Q: We are looking at one target and an antibody Fv, the paired variable domains of a heavy chain (H:) and a light chain (L:).
The target sequence: MDIIFIKELTIMTYVGVYNWEKNRLQKLVLDLEISWNNQLAAISDNVVNCLNYEIITEVVISLVTGKHFSLIETVAENISDQLISQFKIPWILIKVSKPSAIPQASNVGVIIERGKR
The starting binder, heavy chain then light chain: VH: DVQLQESGPSLVKPSQTLSLTCSVTGDSITSFWWSWIRKFPGNRLEYMGYVTNYVGNQYNPSLKSRISITRDTSKNQYYLDLNSVTTEDTATYYCANNLLKYWGQGTLVTVSA VL: DIVLTQSPATLSVTPGNSVSLSCRASQSVDYMLHWYQQKSHESPRLLIKYADVRASGIPSRFSGSGSGTDFTLSINSVETEDFGMYFCQQSYNDPYTFGGGTKLEIK

Here is the predicted structure of the unmutated complex.
């Protein structure tokens, strides 16, 4: 199976639990690797849903910006759940990073993996 | 926080159409797809089908042409119509999101003369 | 349709003991097997998704394992609030299907 990847997808959005976070856009950086085969397109019978990185990117951006998340773990869970459900993905690896969250670190984040390559 | 609430009649006569409404708050029903599930007496669960923003609806083949799932995006509601009901359609009906993570509270519908 | 067979149909357990519930699929569902709890007069509650991923807010005494056709839900140190029905569900092929359920009851 082929792998589709999206590297360093950068989205400005609202995330966090504190009141001052509710009015301040923050940077999230996403990296995705998704296994692909042509059978996934047949499930939707829709050319717009033929799997490619453009459609995946649109879904991801819509999810991340569509509501305020308290935790980046929840962002990762929502992305994986939606992509797997919509495209019946055999394997997915998602990293969600919050580069400015810890001054002493260049980056912090979470990685989740579902399925088998 | 996504919340779903079923509404509709609790009693339907045989041969009539069962019509239910699911009201959704905390998410838009134009996102992805939205499902109906029912639980028969004896604890058997059946996935009935879904409505989607993309390609249209998909229904459990066991329900064939009796089922219709539609939506009204202005009200953020989606609907179940089940035609020509019999006593075997007596069940608790649930609406749920596409991930089956958020469920309505369920509504018991009895089909009886 | 993919048939999910749950066993046993009823499982009696003394609180504090551990149990395992089985779900077998008629064909491979890969990792796309989920577990739900349903107590009397309540809606189903997602416990485990994708065979072994605990849903948000689910106590760590619940765990899942398996892939392909054979899946297990384990409950360590059963609590009185755990009694009720347990269902598996596959999302690999349409239509989605549920198992017949296992009733967990007090011994």
């Amino acid at each position: 199976m082929d792998i589709i990847f999206i590297k360093e997808l950068t989205i400005m959005t609202y995330v966090g639990v504190y009141n001052w976070e509710k009015n301040r856009l923050q940077k999230l950086v996403l990296d995705l690797e998704i296994s692909w085969n042509n059978q996934l397109a047949a499930i939707s019978d829709n050319v717009v849903n033929c799997l490619n990185y453009e459609i995946i990117t649109e879904v991801v951006i819509s999810l991340v910006t569509g509501k305020h998340f308290s935790l980046i773990e929840t962002v990762a869970e929502n992305i994986s759940d939606q992509l797997i459900s919509q495209f019946k993905i055999p394997w997915i690896l998602i990293k969600v990073s919050k580069p400015s969250a810890i001054p002493q670190a260049s980056n912090v984040g979470v990685i989740i993996e579902r399925g088998k390559r | 926080d996504v919340q779903l609430q079923e509404s509709g009649p609790s009693l339907v006569k045989p041969s009539q159409t069962l019509s239910l409404t699911c009201s959704v708050t905390g998410d838009s029903i134009t996102s992805f797809w939205w499902s109906w599930i029912r639980k028969f007496p004896g604890n058997r669960l059946e996935y009935m089908g879904y409505v989607t923003n993309y390609v249209g609806n998909q229904y459990n083949p066991s329900l064939k042409s009796r089922i219709s799932i539609t939506r009204d995006t202005s009200k953020n509601q989606y609907y179940l119509d089940l035609n020509s009901v019999t006593t075997e359609d007596t069940a608790t009906y649930y609406c749920a999101n596409n991930l089956l993570k958020y469920w309505g509270q369920g509504t018991l519908v009895t089909v009886s003369a | 349709d993919i048939v999910l067979t749950q066993s046993p149909a009823t499982l009696s357990v003394t609180p504090g003991n551990s149990v395992s519930l089985s779900c077998r699929a008629s064909q491979s569902v890969d990792y796309m097997l989920h577990w739900y709890q349903q107590k009397s007069h309540e809606s189903p509650r997602l416990l485990i998704k994708y065979a072994d991923v605990r849903a948000s807010g689910i106590p760590s005494r619940f765990s899942g394992s398996g892939s392909g056709t054979d899946f297990t839900l384990s409950i360590n140190s059963v609590e009185t609030e755990d009694f009720g029905m347990y269902f598996c569900q596959q999302s690999y092929n349409d239509p989605y299907t549920f198992g017949g359920g296992t009733k967990l009851e007090i011994k």
What is the target, and where does the binder sit?

A: The target is 7,8-dihydroneopterin aldolase from Enterobacteriaceae, an enzyme of folate biosynthesis. The binder covers a mostly helical surface with loops and a strand at its edge. The helices offer nonpolar Leu63 and Ile84, polar Gln82, Ser85 and Gln86, and acidic Glu77 and Asp81. Beside them lie Lys88, Ile89 and Pro90 in a loop and Arg114 in a strand, so acidic, basic and greasy patches sit close together. Residues are numbered sequentially along each chain, not by an antibody scheme.

Q: How firm is the evidence?

A: Every structure and every verdict on binding here comes from computation; none of it is a laboratory measurement.

Q: The first baseline is the starting design. Round one makes three mutations: H: phenylalanine 32 to tryptophan in CDR-H1, H: asparagine 98 to threonine in CDR-H3, and L: tyrosine 31 to valine in CDR-L1. H:Phe32 packs against the target's Leu63 and Gln82, and H:Asn98 hydrogen-bonds to Gln82 and Ser85. L:Tyr31 packs against Ile84, Pro90, Arg114 and Gly115 and hydrogen-bonds to the backbone of Ile89. Does this leave binding unchanged?

A: No, predicted binding goes down, by a large margin, and the baseline stays. The model finds no trustworthy placement for the variant, so there are no new contacts to read. One plausible factor is that valine is small and has no hydroxyl, so it cannot replace what L:Tyr31 does, but the three mutations cannot be separated.

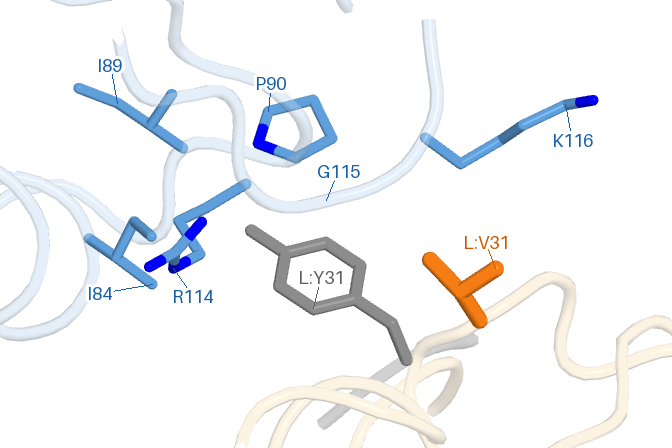
The L: tyrosine 31 to valine mutation, with the old side chain gray, the new one orange and the target's residues, including Ile84, Ile89, Pro90 and Arg114, blue. Dashes in these pictures mark polar contacts in a single prediction; only those that persist from model to model count as bonds in the text.

Q: Next, H: tyrosine 54 to arginine in CDR-H2, L: tyrosine 31 to isoleucine, and L: tyrosine 50 to phenylalanine in CDR-L2. H:Tyr54 packs on the target's Gln86. L:Tyr31 has the contacts just described, and L:Tyr50 hydrogen-bonds to Asp81 while packing on Ile84 and Arg114. How well does this binder bind?

A: Probably about as well as before, so the baseline is kept. H:Arg54 gains a salt bridge with the target's Glu58. L:Ile31 keeps only Gly115, and L:Phe50 packs on Asp81 and Ile84 without the hydrogen bond. The new charge pairing may offset the lost light-chain contacts.

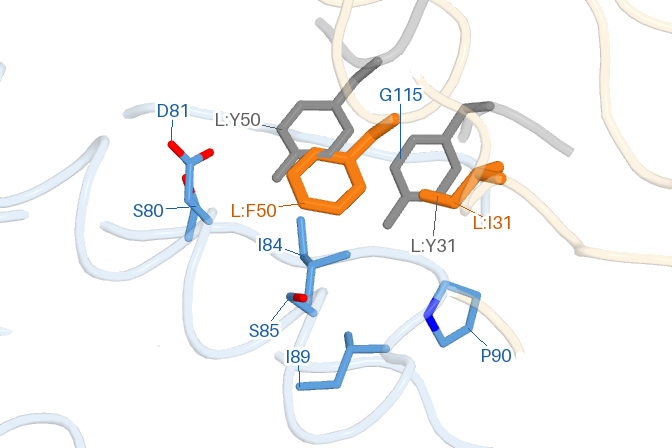
The L: tyrosine 31 to isoleucine and L: tyrosine 50 to phenylalanine mutations, near the target's Asp81, Ile84, Ile89 and Pro90.

Q: This round has H: threonine 52 to asparagine and H: tyrosine 54 to phenylalanine, both in CDR-H2, with L: alanine 51 to glutamate in CDR-L2. H:Thr52 and L:Ala51 have no steady target contact, and H:Tyr54 packs on Gln86. Is the variant affinity-enhancing, affinity-reducing or neutral?

A: Affinity-enhancing by prediction, and strongly so; all three mutations carry into the new baseline. H:Phe54 now packs on the target's Val59 and Ser62, while H:Asn52 and L:Glu51 make only marginal contact with Gln82 and Lys116. Elsewhere, H:Asp27 forms a salt bridge with Lys67, and H:Phe32 trades Gln82 for Asn78. Phenylalanine, lacking tyrosine's hydroxyl, plausibly suits nonpolar Val59, though the gain belongs to the set.

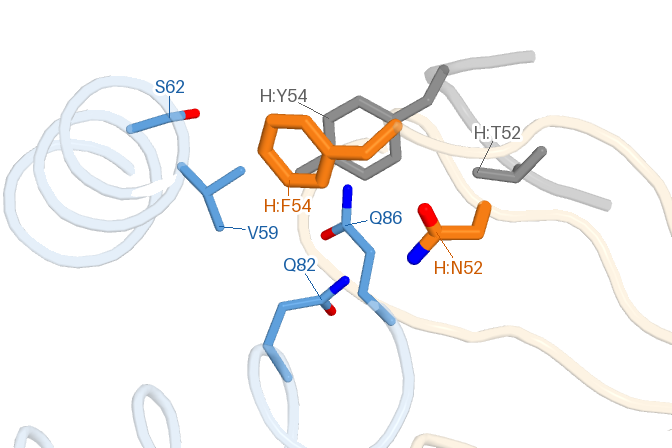
The H: tyrosine 54 to phenylalanine and H: threonine 52 to asparagine mutations, with the target's Val59, Ser62, Gln82 and Gln86.

Q: Now a single mutation, L: glutamate 51 to tyrosine. The glutamate only grazes the target's Lys116. Does it leave binding unchanged?

A: Yes, binding is predicted to stay about the same, and the baseline keeps its glutamate. L:Tyr51 also just grazes Lys116. A residue this peripheral probably has little influence, whether charged or aromatic.

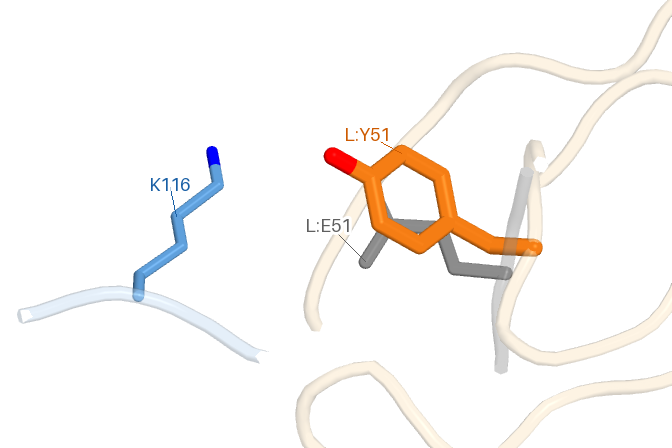
The L: glutamate 51 to tyrosine mutation beside the target's Lys116.

Q: The next three are H: tryptophan 33 to tyrosine in CDR-H1, H: phenylalanine 54 to tryptophan, and L: tyrosine 31 to histidine. H:Trp33 packs on Ser85 and Gln86, H:Phe54 on Val59 and Ser62, and L:Tyr31 still spans Ile84 to Gly115 with its bond to the backbone of Ile89. How well does the result bind?

A: Probably much less well than before, and the baseline stands. The prediction does not settle on a placement, so the contacts cannot explain the drop. All three mutations alter aromatic residues at the interface, and any of them could be responsible.

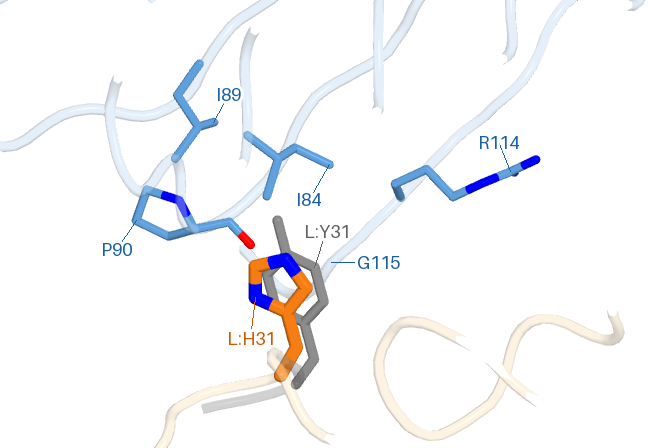
The L: tyrosine 31 to histidine mutation, with the target's Ile84, Ile89, Pro90 and Arg114.

Q: This round stays on the light chain: L: tyrosine 31 to valine, L: tyrosine 50 to phenylalanine, and L: serine 91 to aspartate in CDR-L3. L:Tyr31 is unchanged in its contacts, L:Tyr50 hydrogen-bonds to Asp81 and packs on Asp81, Ile84 and Arg114, and the backbone of L:Ser91 hydrogen-bonds to Lys88. How would you classify the variant?

A: Affinity-reducing by prediction, with a large loss, so nothing is carried forward. Again no reliable pose emerges. Both tyrosine replacements remove a hydroxyl from a residue that hydrogen-bonds to the target, which may contribute, but the aspartate's share is unknown.

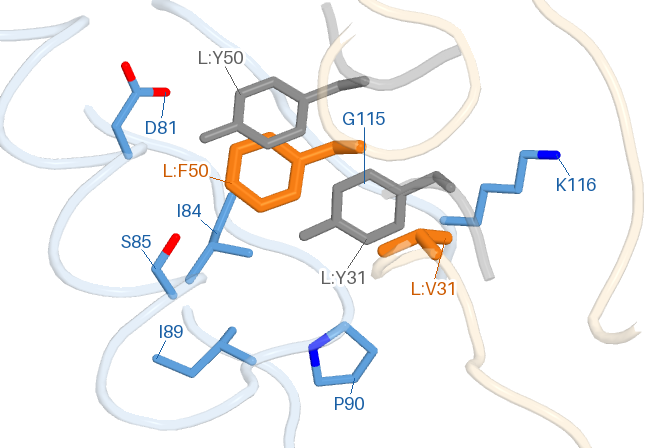
The L: tyrosine 31 to valine and L: tyrosine 50 to phenylalanine mutations, near the target's Asp81, Ile84, Ile89 and Pro90.

Q: Next come H: phenylalanine 32 to asparagine, L: tyrosine 50 to proline, and L: tyrosine 96 to proline in CDR-L3. H:Phe32 packs on the target's Leu63 and Asn78, L:Tyr50 has the contacts just listed, and L:Tyr96 hydrogen-bonds to Lys88. Does binding stay unchanged?

A: No, predicted binding goes down, and the baseline is retained. H:Asn32 does hydrogen-bond to Gln82, but neither proline keeps a steady target contact. The whole pose shifts, and the salt bridge from H:Asp27 to Lys67 disappears. Proline has neither an aromatic ring nor a hydroxyl, which probably accounts for the light-chain losses.

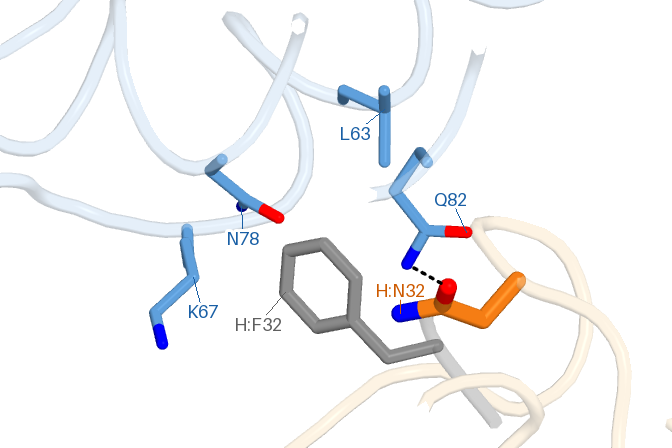
The H: phenylalanine 32 to asparagine mutation, with the target's Leu63, Lys67, Asn78 and Gln82.

Q: Another single mutation: L: tyrosine 50 to tryptophan. The tyrosine hydrogen-bonds to Asp81 and packs on Asp81, Ile84 and Arg114. How well does this one bind?

A: Probably better than before, and L:Trp50 joins the baseline. It keeps the hydrogen bond to Asp81 and the packing on Ile84 and Arg114. L:Lys49 is also no longer close to Arg114, a pairing of like charges. Relief of that repulsion and the larger aromatic surface may both help, though the contacts themselves change little.

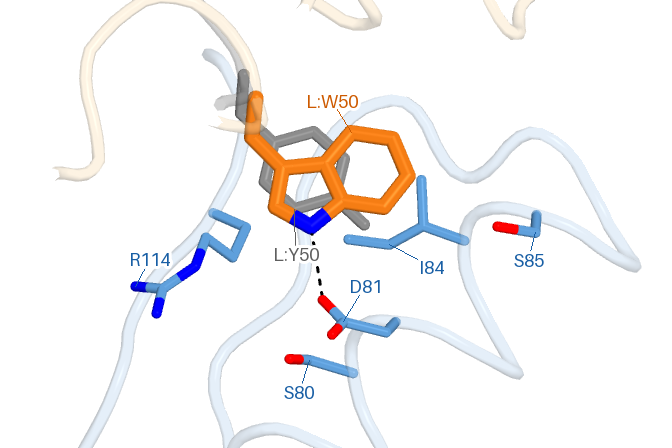
The L: tyrosine 50 to tryptophan mutation, with the target's Asp81, Ile84 and Arg114.

Q: Now H: phenylalanine 32 to glycine, H: leucine 99 to valine in CDR-H3, and L: methionine 32 to leucine in CDR-L1. H:Phe32 packs on Leu63 and Asn78, H:Leu99 on Asp81, and L:Met32 on Ile84 and Lys88. Enhancing, reducing or neutral?

A: Affinity-reducing by prediction, and the loss is large; the baseline holds. H:Val99 and L:Leu32 keep their predecessors' contacts, while H:Gly32 merely brushes Gln82. H:Trp33 also loses a hydrogen bond to Gln82. The missing side chain at H:32 is the most visible change, though the round does not isolate it.

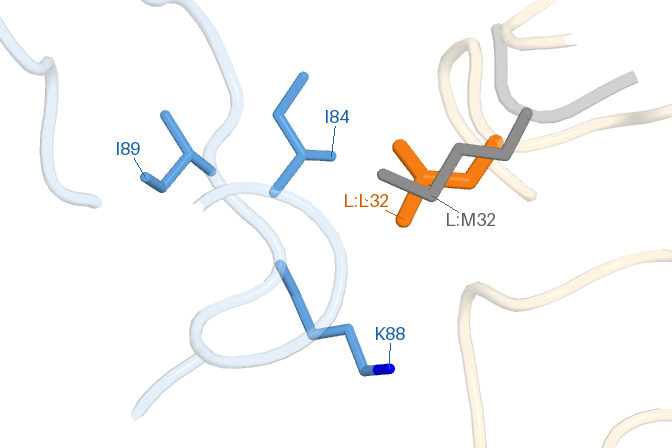
The L: methionine 32 to leucine mutation, with the target's Ile84, Lys88 and Ile89.

Q: The following round changes H: phenylalanine 32 to aspartate, H: asparagine 53 to leucine, and H: glycine 56 to asparagine, the last two in CDR-H2. H:Phe32 packs on Leu63 and Asn78; the other two have no steady contact. Is binding unchanged?

A: No, predicted binding goes up, and all three mutations enter the baseline. H:Asp32 hydrogen-bonds to Gln82, H:Leu53 lies loosely against Val59, Leu63, Gln82 and Gln86, and H:Asn56 still touches nothing steadily. H:Phe54 adds packing on Ile55 and Gln86, and H:Asn98 gains a hydrogen bond to Gln82. A polar group facing Gln82 and a nonpolar one near Val59 and Leu63 are both sensible matches, but their shares are unknown.

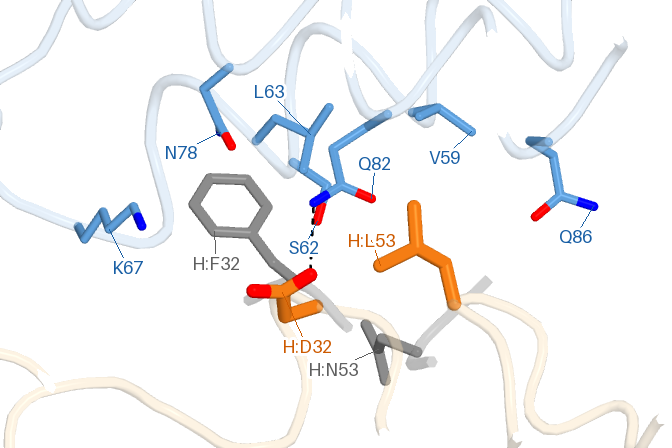
The H: phenylalanine 32 to aspartate and H: asparagine 53 to leucine mutations, near the target's Val59, Leu63, Gln82 and Gln86.

Q: Next, H: serine 31 to alanine in CDR-H1, H: asparagine 52 to serine, and L: tyrosine 31 to phenylalanine. H:Ser31 grazes Leu63 and Gln82, H:Asn52 grazes Gln86, and L:Tyr31 keeps its broad packing and its bond to the backbone of Ile89. How well does the variant bind?

A: Probably less well than before, so the baseline is unchanged. L:Phe31 retains all the packing, on Ile84, Pro90, Arg114 and Gly115, but loses the hydrogen bond to Ile89. H:Ala31 now grazes only Leu63, H:Ser52 has no steady contact, and H:Phe54 leaves Ile55. The missing hydroxyl at L:31 is a likely contributor, not a proven one.

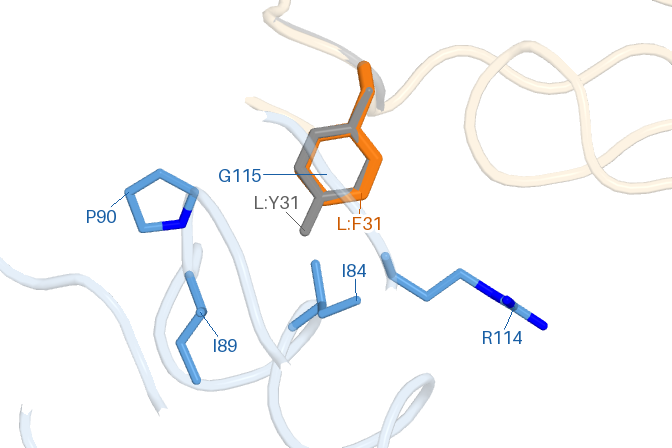
The L: tyrosine 31 to phenylalanine mutation, with the target's Ile84, Ile89, Pro90 and Arg114.

Q: Three light-chain mutations follow: L: aspartate 30 to asparagine in CDR-L1, L: tyrosine 31 to glutamine, and L: lysine 49 to arginine in the framework. L:Asp30 grazes Pro90, L:Tyr31 is as before, and L:Lys49 packs on and forms salt bridges with Glu77 and Asp81. How do you classify this?

A: Affinity-reducing by prediction, and heavily so; the baseline stays. No dependable pose is available to show what fails. Glutamine lacks the aromatic ring of L:Tyr31, a reasonable suspect, while arginine at least preserves the positive charge.

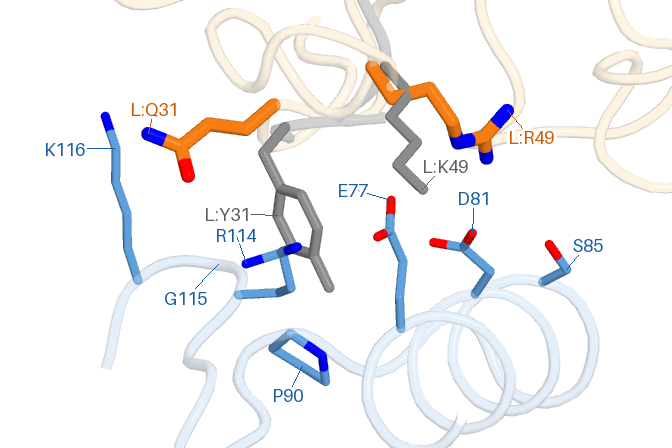
The L: tyrosine 31 to glutamine and L: lysine 49 to arginine mutations, near the target's Glu77, Asp81, Pro90 and Arg114.

Q: L: lysine 49 to arginine returns, now with H: leucine 53 to isoleucine and L: tyrosine 96 to tryptophan. The lysine pairs with Glu77 and Asp81, H:Leu53 rests lightly on Val59, Leu63, Gln82 and Gln86, and L:Tyr96 hydrogen-bonds to Lys88. Is binding unchanged?

A: No, predicted binding goes down sharply, and the baseline remains. L:Arg49 keeps both salt bridges but sits close to Arg114, another positive charge. H:Ile53 only grazes Ser62, and L:Trp96 grazes Lys88 without the hydrogen bond. Charge repulsion and the lost bond could both matter.

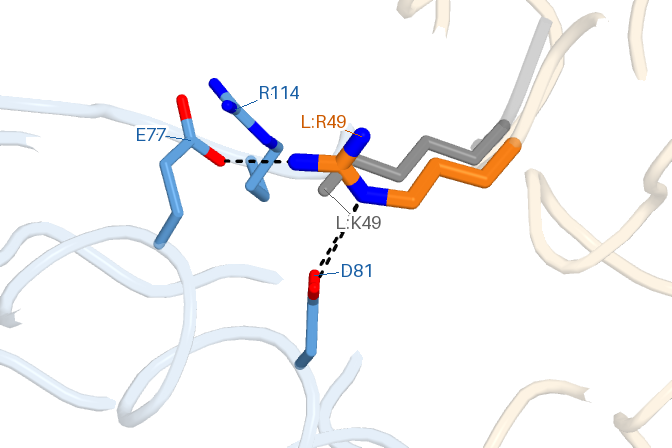
The L: lysine 49 to arginine mutation, with the target's Glu77, Asp81 and Arg114.

Q: This round tries H: phenylalanine 54 to tryptophan, L: tyrosine 31 to valine, and L: methionine 32 to valine. H:Phe54 now packs on Ile55, Val59, Gln86 and Phe87, L:Tyr31 is as before, and L:Met32 packs on Ile84 and Lys88. How well does it bind?

A: Probably far less well than before, and the baseline is kept. The model offers no pose worth interpreting. Both light-chain replacements are smaller than the originals, which may cost packing, but the tryptophan could equally be at fault.

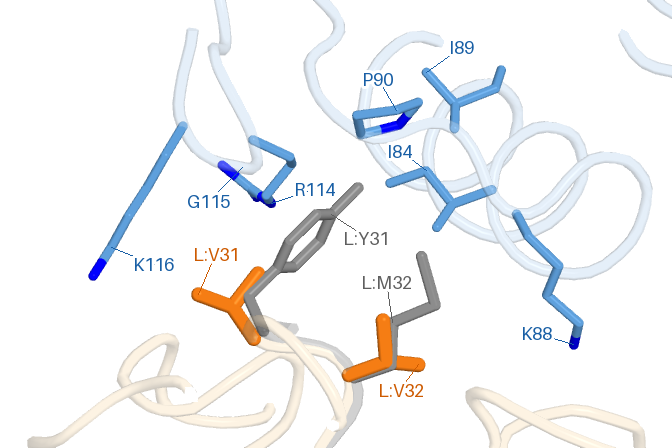
The L: tyrosine 31 to valine and L: methionine 32 to valine mutations, near the target's Ile84, Lys88, Ile89 and Arg114.

Q: Next are H: aspartate 27 to threonine in CDR-H1, H: asparagine 52 to methionine, and L: tyrosine 31 to asparagine. H:Asp27 forms the salt bridge with Lys67, H:Asn52 grazes Gln86, and L:Tyr31 holds its usual contacts. Enhancing, reducing or neutral?

A: Affinity-reducing by prediction, again by a wide margin, with the baseline unchanged. H:Met52 gains packing on Gln86, but H:Thr27 only skims Gly66 and Lys67, and L:Asn31 only skims Gly115. H:Asp32 also loses its hydrogen bond to Gln82. Uncharged threonine cannot pair with Lys67, and asparagine has no ring, so both probably contribute.

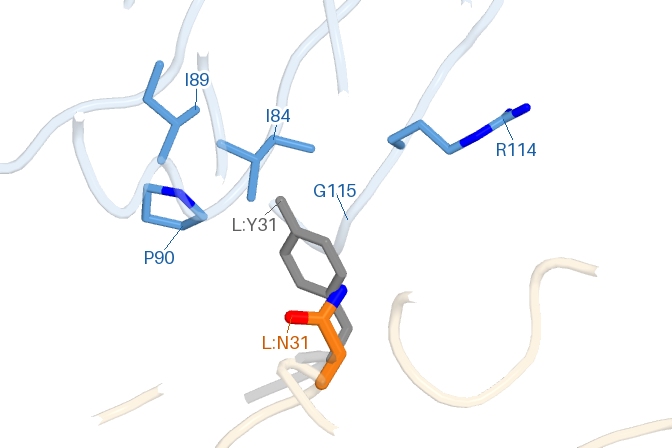
The L: tyrosine 31 to asparagine mutation, with the target's Ile84, Ile89, Pro90 and Arg114.

Q: Now H: tryptophan 33 to leucine, H: asparagine 98 to aspartate, and L: tryptophan 50 to tyrosine. H:Trp33 packs on Ser85 and Gln86, H:Asn98 hydrogen-bonds to Gln82 and Ser85, and L:Trp50 hydrogen-bonds to Asp81 and packs on Asp81 and Ile84. Does this leave binding unchanged?

A: No, predicted binding goes down, and the baseline stays. H:Leu33 barely reaches Gln82 and Gln86. H:Asp98 keeps its hydrogen bond to Ser85 but only packs on Gln82, while L:Tyr50 keeps the bond to Asp81 and packs on Arg114 as well. The smaller, non-aromatic leucine is a likely weak point, though not an isolated one.

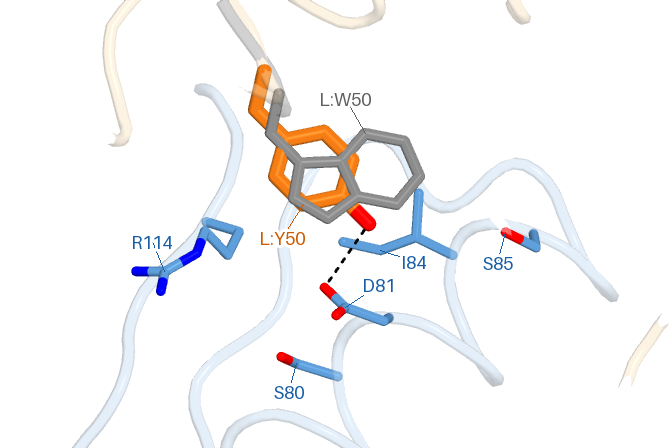
The L: tryptophan 50 to tyrosine mutation, with the target's Asp81, Ile84 and Arg114.

Q: Which design is the overall best?

A: It is the baseline that gained H:Asp32, H:Leu53 and H:Asn56, which also carries H:Asn52, H:Phe54, L:Trp50 and L:Glu51. It is predicted to bind far better than the starting design, with a confident modelled interface.
The final sequence: VH: DVQLQESGPSLVKPSQTLSLTCSVTGDSITSDWWSWIRKFPGNRLEYMGYVNLFVNNQYNPSLKSRISITRDTSKNQYYLDLNSVTTEDTATYYCANNLLKYWGQGTLVTVSA VL: DIVLTQSPATLSVTPGNSVSLSCRASQSVDYMLHWYQQKSHESPRLLIKWEDVRASGIPSRFSGSGSGTDFTLSINSVETEDFGMYFCQQSYNDPYTFGGGTKLEIK

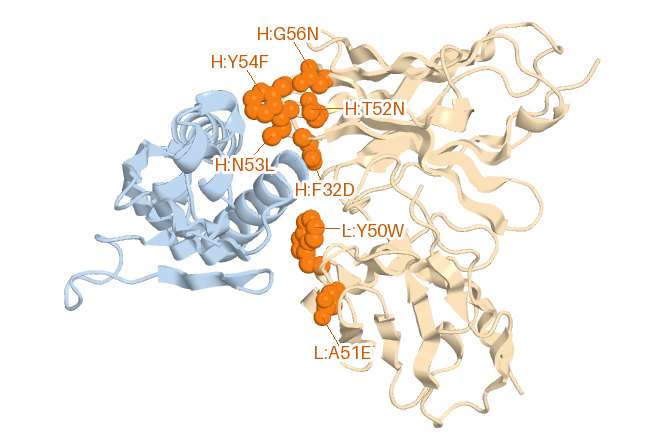
The whole final complex, with the target pale blue, the binder pale orange and the side chains that differ from the start shown as orange spheres.

Q: What does this target want from a binder?

A: The predictions favor a tyrosine at L:31, with its ring over Ile84, Pro90 and Arg114 and its hydroxyl bonded to the backbone of Ile89. Valine, histidine, phenylalanine, glutamine and asparagine all appear only in rounds that lose; isoleucine appears in one that breaks even. None was tested alone.

At L:50, they favor a large aromatic that can hydrogen-bond to Asp81. Tryptophan over tyrosine is the clearest lesson, because it was tested alone. Proline is best avoided, and phenylalanine gives up the hydrogen bond. L:Lys49 answers the acidic Glu77 and Asp81; both rounds with arginine there lose heavily, in company with other changes. L:Tyr96 is worth keeping for its bond to Lys88.

On the heavy chain, H:Phe54 suits the nonpolar patch at Ile55 and Val59, while tryptophan there appears only in heavily losing rounds. H:Asp27 supplies a negative charge for Lys67. H:Trp33 and H:Asn98 serve Ser85, Gln82 and Gln86, and every round that replaces either one loses. At H:32, aspartate belongs to a winning set, but asparagine also bonds to Gln82 in a losing one, so that contact alone does not guarantee a gain.

The edge is more forgiving: at L:51, glutamate and tyrosine are predicted to perform about equally. Overall, the predictions favor matching charge with opposite charge, keeping the aromatic anchors, and avoiding small or ring-free replacements for them. Most mutations came in groups, so apart from L:50 and L:51, these lessons are inferences to test one change at a time.